The target was a bacterial short-chain dehydrogenase/reductase (SDR).

Target sequence: MTLKDQTVLLTGAARGIGQATAVALAERGAHVIGVDLHADDMAETARRVEALGRRFLALEADVADREAVRRVVDEAVAAGGFSVLVNNAGVLPSGPFAKIDFSVWARTIDVDLTGLMALTHAALPHLLAQPRAHIVNIASIAGKFGASGLAAYCAAKHGVVGFSEALRFELRHTRVGVSCICPTMVTTRLIEGVRRSPLVPLARPEDVARAVVRAIEHDLPEVFVPRYMRLLVEVLPAVVPPLFRWLVHRDAAADGWLEARRPLPE

Starting nanobody, numbered sequentially along the chain: EVQLVESGGGVVQPGRSLRLSCAASGFTVSDSAMHWVRQAPGKGLEWIGNIYEDGNTNYNPSLKSLVTISRDDSTNTLYLQMNSLRAEDTAIYYCARTIFGGPSRIYWGKGTLVTVSS

Structure prediction before any mutation:
Amino acid sequence: MTLKDQTVLLTGAARGIGQATAVALAERGAHVIGVDLHADDMAETARRVEALGRRFLALEADVADREAVRRVVDEAVAAGGFSVLVNNAGVLPSGPFAKIDFSVWARTIDVDLTGLMALTHAALPHLLAQPRAHIVNIASIAGKFGASGLAAYCAAKHGVVGFSEALRFELRHTRVGVSCICPTMVTTRLIEGVRRSPLVPLARPEDVARAVVRAIEHDLPEVFVPRYMRLLVEVLPAVVPPLFRWLVHRDAAADGWLEARRPLPE
Amino acid sequence: EVQLVESGGGVVQPGRSLRLSCAASGFTVSDSAMHWVRQAPGKGLEWIGNIYEDGNTNYNPSLKSLVTISRDDSTNTLYLQMNSLRAEDTAIYYCARTIFGGPSRIYWGKGTLVTVSS
Repeated sequence: MTLKDQTVLLTGAARGIGQATAVALAERGAHVIGVDLHADDMAETARRVEALGRRFLALEADVADREAVRRVVDEAVAAGGFSVLVNNAGVLPSGPFAKIDFSVWARTIDVDLTGLMALTHAALPHLLAQPRAHIVNIASIAGKFGASGLAAYCAAKHGVVGFSEALRFELRHTRVGVSCICPTMVTTRLIEGVRRSPLVPLARPEDVARAVVRAIEHDLPEVFVPRYMRLLVEVLPAVVPPLFRWLVHRDAAADGWLEARRPLPE
Repeated sequence: EVQLVESGGGVVQPGRSLRLSCAASGFTVSDSAMHWVRQAPGKGLEWIGNIYEDGNTNYNPSLKSLVTISRDDSTNTLYLQMNSLRAEDTAIYYCARTIFGGPSRIYWGKGTLVTVSS
């Protein structure tokens, strides 16, 4: 679908992928309704979108809160509606599964999976009423394989991949498209202190943002960032499992996330 | 204090026209984007249209031929003109004010009920 003069509801809009995505959407002529835990954190994103001559509305919500999700959809409708939903909000705590309090893992599922599904559920009646609409879910390569120290995150992202596939098929006879974006590690402050695997390349937030725009404009079911990561995380494990396992087991940085023990954000 | 008070609702026969009013206080109606939104029984909110600060109007494509939004700065009032009313237009109609940016704010009226019935 064409993005010019469309309005996008975008979660996690304050920084990183979300901020880059808001700017890329505005460069395509879209208006943005940004959602994040703290509205003040979106001030720079708003400035950049407004500098491009597009409108930005900042809404404060925790996507894991069902009442907040309902309120966000109502407020977005009252502000002129939206035709695109980008589910980007997420948390990425890491560490030894058994030694870290289970509430950290439960929170990860609540934000990265259940919150995404709840917001999509609340928004879908409005999206179905549009002449054309699109849903973009930011998953990860962690939605295709397990990574040491990221058990709950991988579970959530596998859920997002499965949800995206099922929903796209269910909506195949409607004017609502569904895209799933699977990026690698993104160069942000969120990866500071993590010992990096040579098997997992870095991507920039801007690369993910371009993939989001492309997925909407061309109705793409699933996009890897970078594109060749499909070979490593989907094709190779399916065709030559012993080679994939061998490569993973030889990775000296395989425990990078486990060692970093990243906390939930405040 | 910002307040929005809708009026002009009631029972109306199919095929007739109705004008709703939204009296604004605590701000000048032309200083903000102003919207009309409705909620039919048992359904979610539906955006009808808006008028921006510069006077430009935009409408829900499904309603565009049936509605007109205007404002009167001298009375600080927003209007919704609805024509050729149908039973499916039965709803609570709200006006809303949006302030864009980061920070942003949305103010709502209490709504006025329109019933389209024989």

All structures and changes in binding described here were computed, and none was checked by experiment.

The first candidate put leucine in place of Gly101, in the binder's CDR3 loop. In silico, its affinity fell far below that of the starting design, which remained the current lead. Gly101 had formed a backbone-to-backbone hydrogen bond with the target's Phe56, whereas the leucine variant could not be placed reliably on the target. A backbone approaching that closely may leave little room for a side chain.

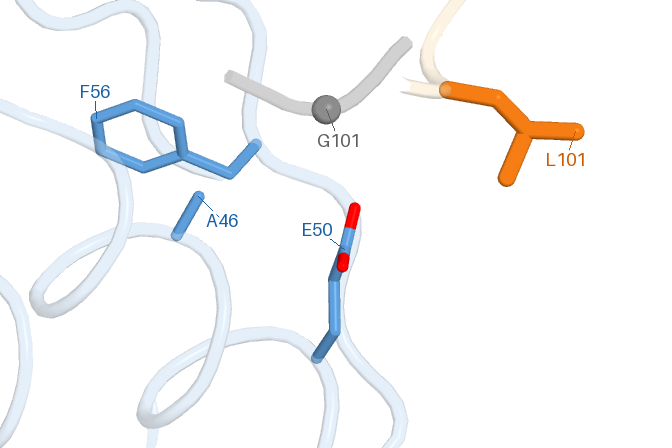
Leucine in place of Gly101, overlaid on the earlier pose, with the old residue gray, the new one orange and target Ala46, Glu50 and Phe56 blue. Each close-up shows one of several predicted models, with close polar atoms joined by dashes; only those that persist from model to model count as bonds in the text.

Asparagine in place of Tyr52, in CDR2, was dropped, as it was predicted to bind far worse. The tyrosine had rested against the target's Arg55, and without it no dependable binding pose emerged. Aromatic rings offer arginine a broad surface that a small amide probably could not replace.

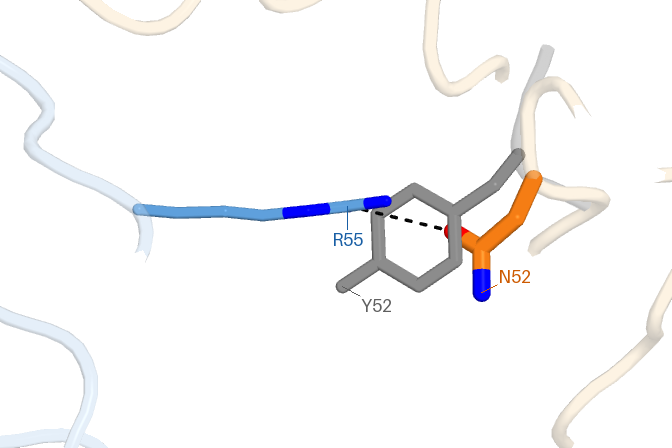
Asparagine in place of Tyr52, beside target Arg55.

With glutamate in place of Ile99, in CDR3, modelled binding was far weaker than in the current lead. The isoleucine had only grazed the target's Leu57, yet the variant had no convincing pose. So light a contact does not explain the loss, though the isoleucine may have helped shape the loop.

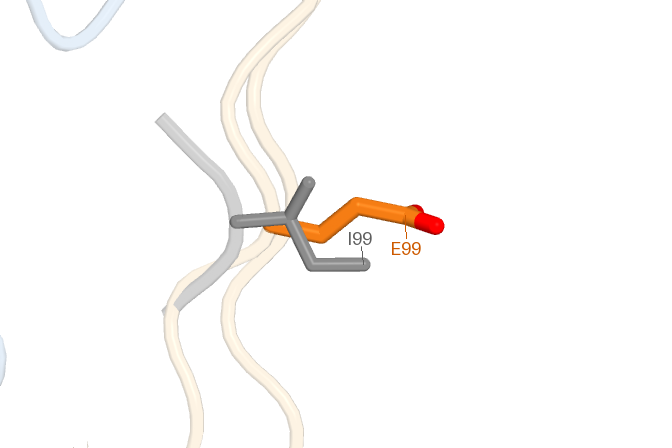
Glutamate in place of Ile99, with no target residue near enough to draw.

Next came phenylalanine in place of Gly102, also in CDR3. Computed affinity improved greatly, and this candidate became the current lead. The glycine had just brushed the target's Ala43, Ala46 and Ala58, while the ring settled against Asp40 and Ala43 on a target helix, plausibly covering surface that glycine left bare. The binder's Trp108 also gained contact with target Glu75.

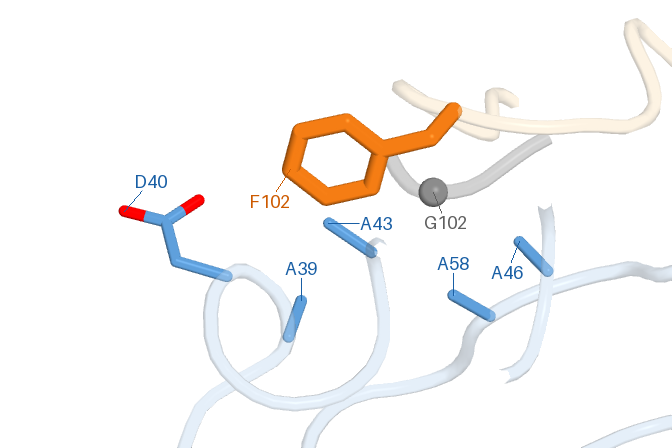
Phenylalanine in place of Gly102, with target Ala39, Asp40, Ala43, Ala46 and Ala58.

Tryptophan in place of Tyr52 was set aside, with binding predicted to be worse than the current lead's. Both rings lay against the target's Arg55, so the contacts offered no clear reason for the decline.

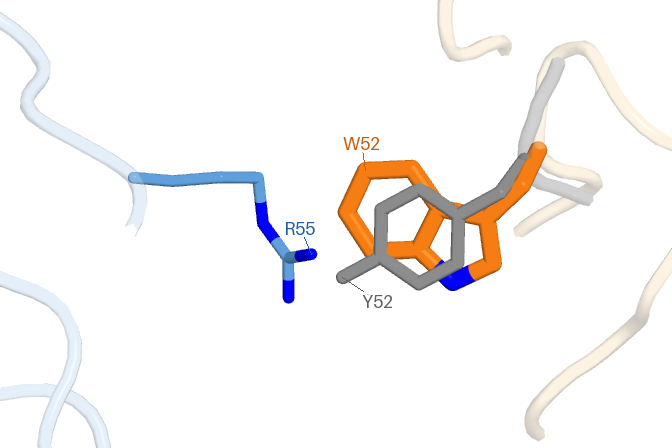
Tryptophan in place of Tyr52, beside target Arg55.

One candidate combined phenylalanine in place of Tyr52 with proline in place of Phe102. Its predicted hold on the target was far weaker than the current lead's. The old residues had met the target at Arg55 and at the helix carrying Asp40 and Ala43, but the variant gave no trustworthy pose. Proline could have distorted CDR3, or the missing tyrosine hydroxyl could have mattered; neither mutation was tested alone.

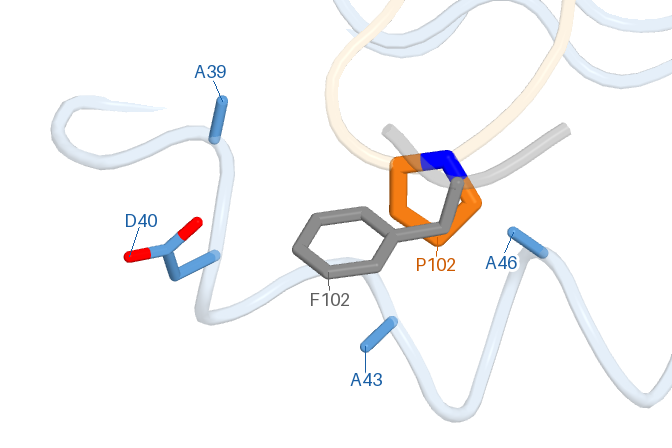
Proline in place of Phe102, with target Ala39, Asp40, Ala43 and Ala46.

With glycine in place of Ser104, in CDR3, calculated affinity declined relative to the current lead. Serine had nestled against Leu57 and Ala58 on a target strand and hydrogen-bonded to the Ala58 backbone. Glycine made only a backbone-to-backbone bond there, and the binder's Gly101 lost its hydrogen bonds to target Glu50 and Phe56. New contacts from the binder's Phe102 and Pro103 apparently did not compensate.

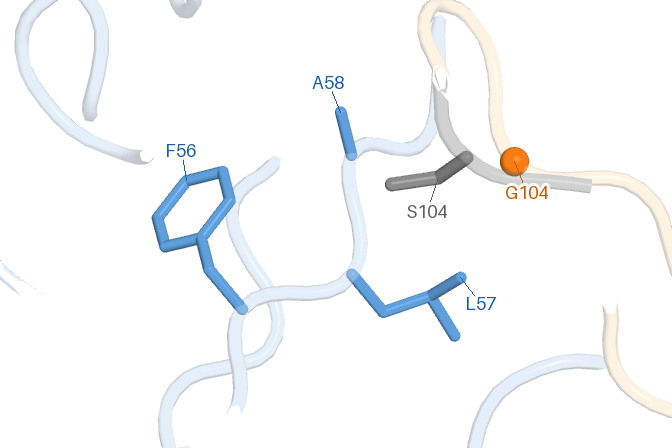
Glycine in place of Ser104, with target Phe56, Leu57 and Ala58.

Another candidate paired tryptophan in place of Tyr52 with valine in place of Thr98, in CDR3. It was a keeper, predicted to bind better, and both mutations passed into the current lead. Position 52 still lay against target Arg55. Threonine had merely skimmed the target's Leu57, Ala78 and Ala79, whereas valine sat firmly against Ala79. Since the tryptophan alone had been unfavorable, the valine probably drove the gain, by itself or in combination. It trades a hydroxyl for a methyl group, which should suit this nonpolar patch.

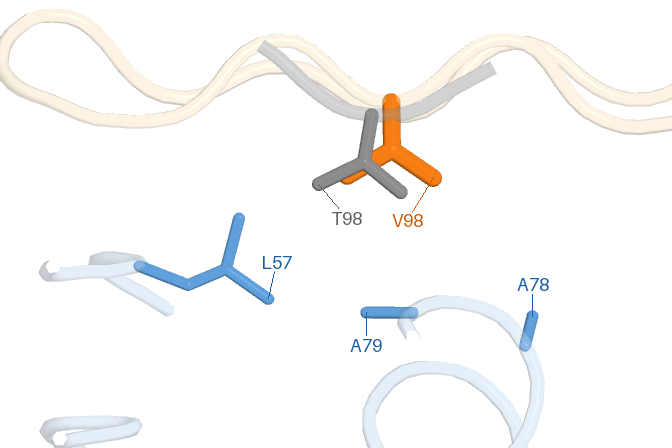
Valine in place of Thr98, with target Leu57, Ala78 and Ala79.

With valine in place of Phe102, the modelled interaction was stronger, making this the current lead. The ring had been touching the target's Ala39, Asp40 and Ala43. Valine kept the latter two and reached Ala58, while the binder's Pro103 took over Ala39. Binder Ser104 gained a backbone-to-backbone hydrogen bond with target Ala58 as Gly101 lost its own with target Phe56. The compact side chain seemed to let the loop reseat between helix and strand.

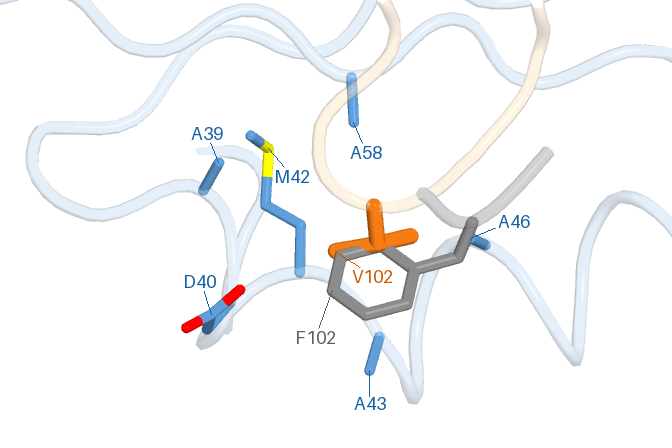
Valine in place of Phe102, with target Ala39, Asp40, Met42, Ala43, Ala46 and Ala58.

Tyrosine in place of His35, in CDR1, sent in silico affinity far below the current lead's. Histidine had touched target Ala79 and hydrogen-bonded to the backbone of Ala78, at the end of a helix. Tyrosine kept the contact but lost the bond. The binder's Phe100 and Trp108 also parted from target Phe56 and Asp74, respectively, suggesting that the longer side chain disturbed the wider fit.

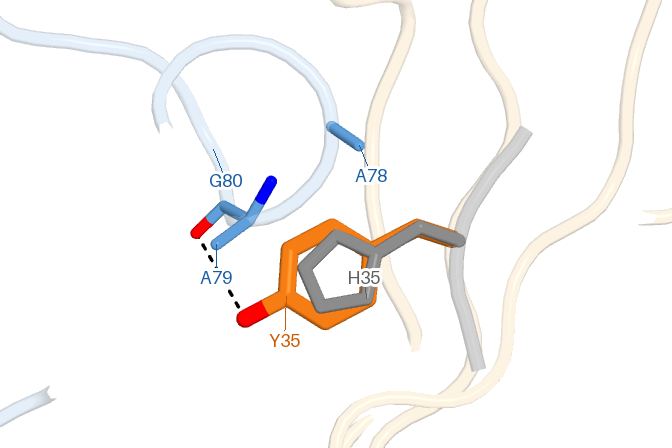
Tyrosine in place of His35, with target Ala78, Ala79 and Gly80.

Alanine in place of Pro103, in CDR3, was discarded because it was expected to bind worse. Proline had leaned on the target's Ala39, while alanine found no lasting partner. Binder Gly101 gained backbone bonds to the target strand, but Val102 lost target Asp40 and Ala58, and Ser104 lost its backbone-to-backbone bond. Proline's rigidity may have held its neighbors in position.

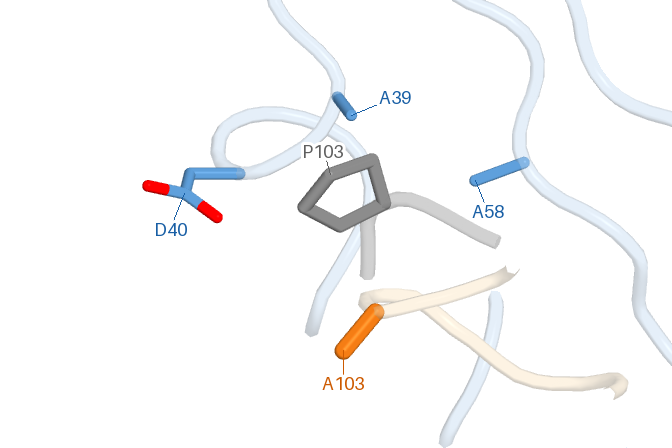
Alanine in place of Pro103, with target Ala39, Asp40 and Ala58.

With arginine in place of Ser104, predicted binding was far weaker than in the current lead. Arginine stretched along the target's Leu57, Ala58 and Leu59 and formed a salt bridge with Glu75. However, both of serine's hydrogen bonds to Ala58 disappeared, and the binder's Val102 and Pro103 lost their previous helix contacts. An attractive charge pair apparently could not make up for unsettling the loop.

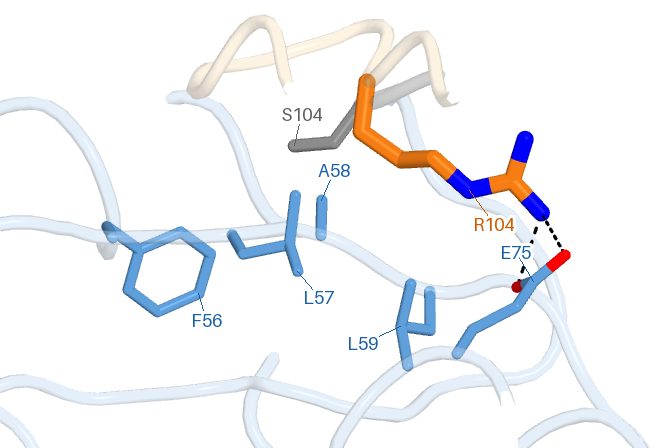
Arginine in place of Ser104, with target Phe56, Leu57, Ala58, Leu59 and Glu75.

Valine in place of Ile106, in CDR3, gave a computed affinity on par with the current lead, so isoleucine stayed. Both side chains rested on the target's Glu75, suggesting that isoleucine's extra carbon contributed little.

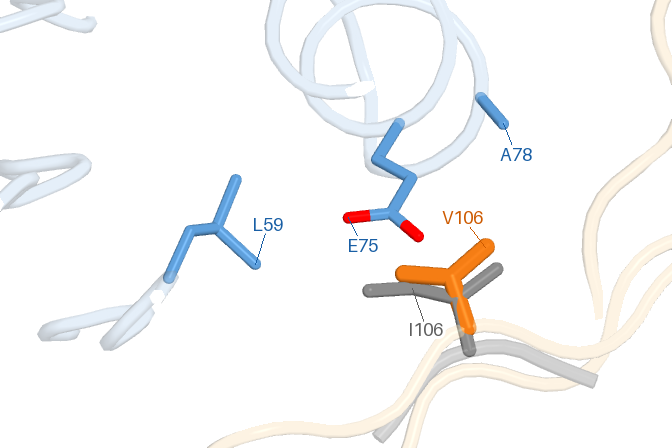
Valine in place of Ile106, with target Leu59, Glu75 and Ala78.

Alanine in place of Val102 was not kept, since it was predicted to bind worse. Valine had fitted against the target's Asp40, Ala43 and Ala58, but alanine made only glancing contact with Ala39, Asp40 and Ala58. A lone methyl group was probably too short to span helix and strand.

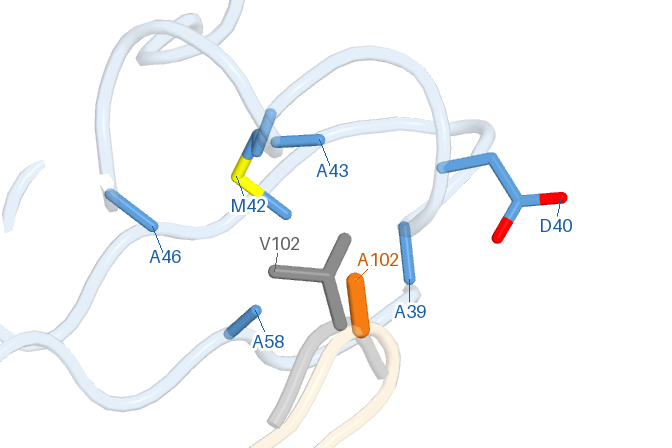
Alanine in place of Val102, with target Ala39, Asp40, Met42, Ala43, Ala46 and Ala58.

With leucine in place of Ser104, the modelled grip was far weaker than the current lead's. Serine had been hydrogen-bonded to target Ala58, and the variant yielded no credible pose. Leucine has no hydroxyl to offer and, like arginine, may have been too bulky so near the strand.

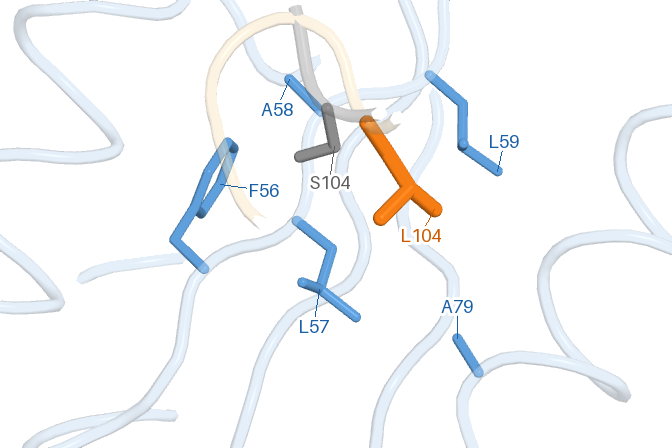
Leucine in place of Ser104, with target Phe56, Leu57, Ala58, Leu59 and Ala79.

Tyrosine in place of Val98 was rejected, with far worse predicted binding. Valine had sat against the target's Ala79, whereas the tyrosine variant could not be positioned with confidence. A space that accepted threonine and valine was probably too tight for an aromatic ring.

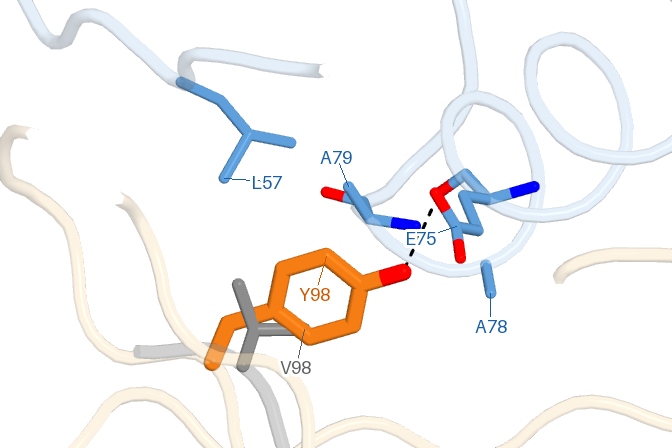
Tyrosine in place of Val98, with target Leu57, Glu75, Ala78 and Ala79.

With lysine in place of Ile106, computed binding was far weaker than in the current lead. Isoleucine had contacted target Glu75, but despite the prospect of a salt bridge, lysine produced no reliable pose. Given that valine was tolerated, this position seemed to need a branched, nonpolar side chain more than an opposite charge.

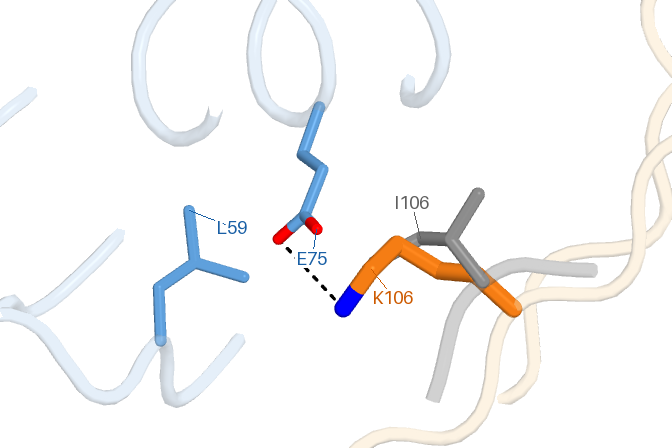
Lysine in place of Ile106, with target Leu59 and Glu75.

The best design overall carried tryptophan in place of Tyr52, valine in place of Thr98 and valine in place of Gly102. It had a confidently modelled interface and was predicted to bind far better than the starting nanobody.

Final sequence: EVQLVESGGGVVQPGRSLRLSCAASGFTVSDSAMHWVRQAPGKGLEWIGNIWEDGNTNYNPSLKSLVTISRDDSTNTLYLQMNSLRAEDTAIYYCARVIFGVPSRIYWGKGTLVTVSS

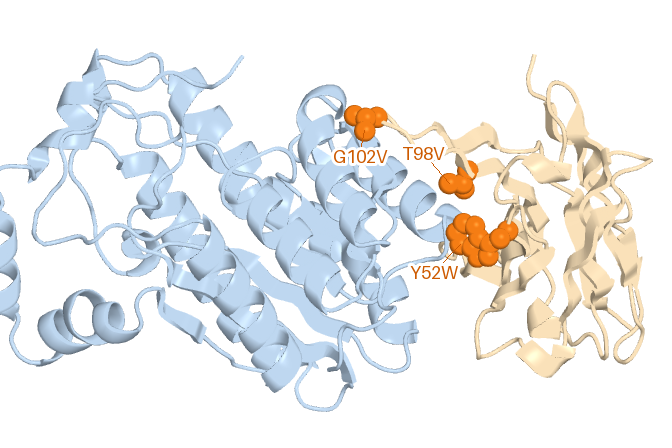
The final complex, with the target pale blue, the binder pale orange and the side chains that differ from the start as orange spheres.

Against this target, the predictions favored a CDR3 fitted closely to the strand from Phe56 to Ala58 and the neighboring helices. On the binder, that meant glycine at 101, a compact nonpolar valine at 102, proline at 103 and a small, hydrogen-bonding serine at 104. Branched nonpolar residues suited 98 and 106, and histidine at 35 supplied a hydrogen bond to the target's Ala78 backbone. An aromatic ring at 52 was preferred against target Arg55, with no evidence that tryptophan itself beat tyrosine. The binder's Phe100 covered target Arg55 through Leu57, and its framework residues Val37, Leu45, Trp47 and Trp108 met the target between Asp74 and Gly80, though none of these five was varied.

The predictions disfavored added bulk at binder positions 35, 98, 101 and 104, trimming the side chains at 102 through 104, and the charges tried at 99, 104 and 106. Even beside the target's acidic Glu75, they favored snug nonpolar contact and hydrogen bonds to the backbone over an added positive charge.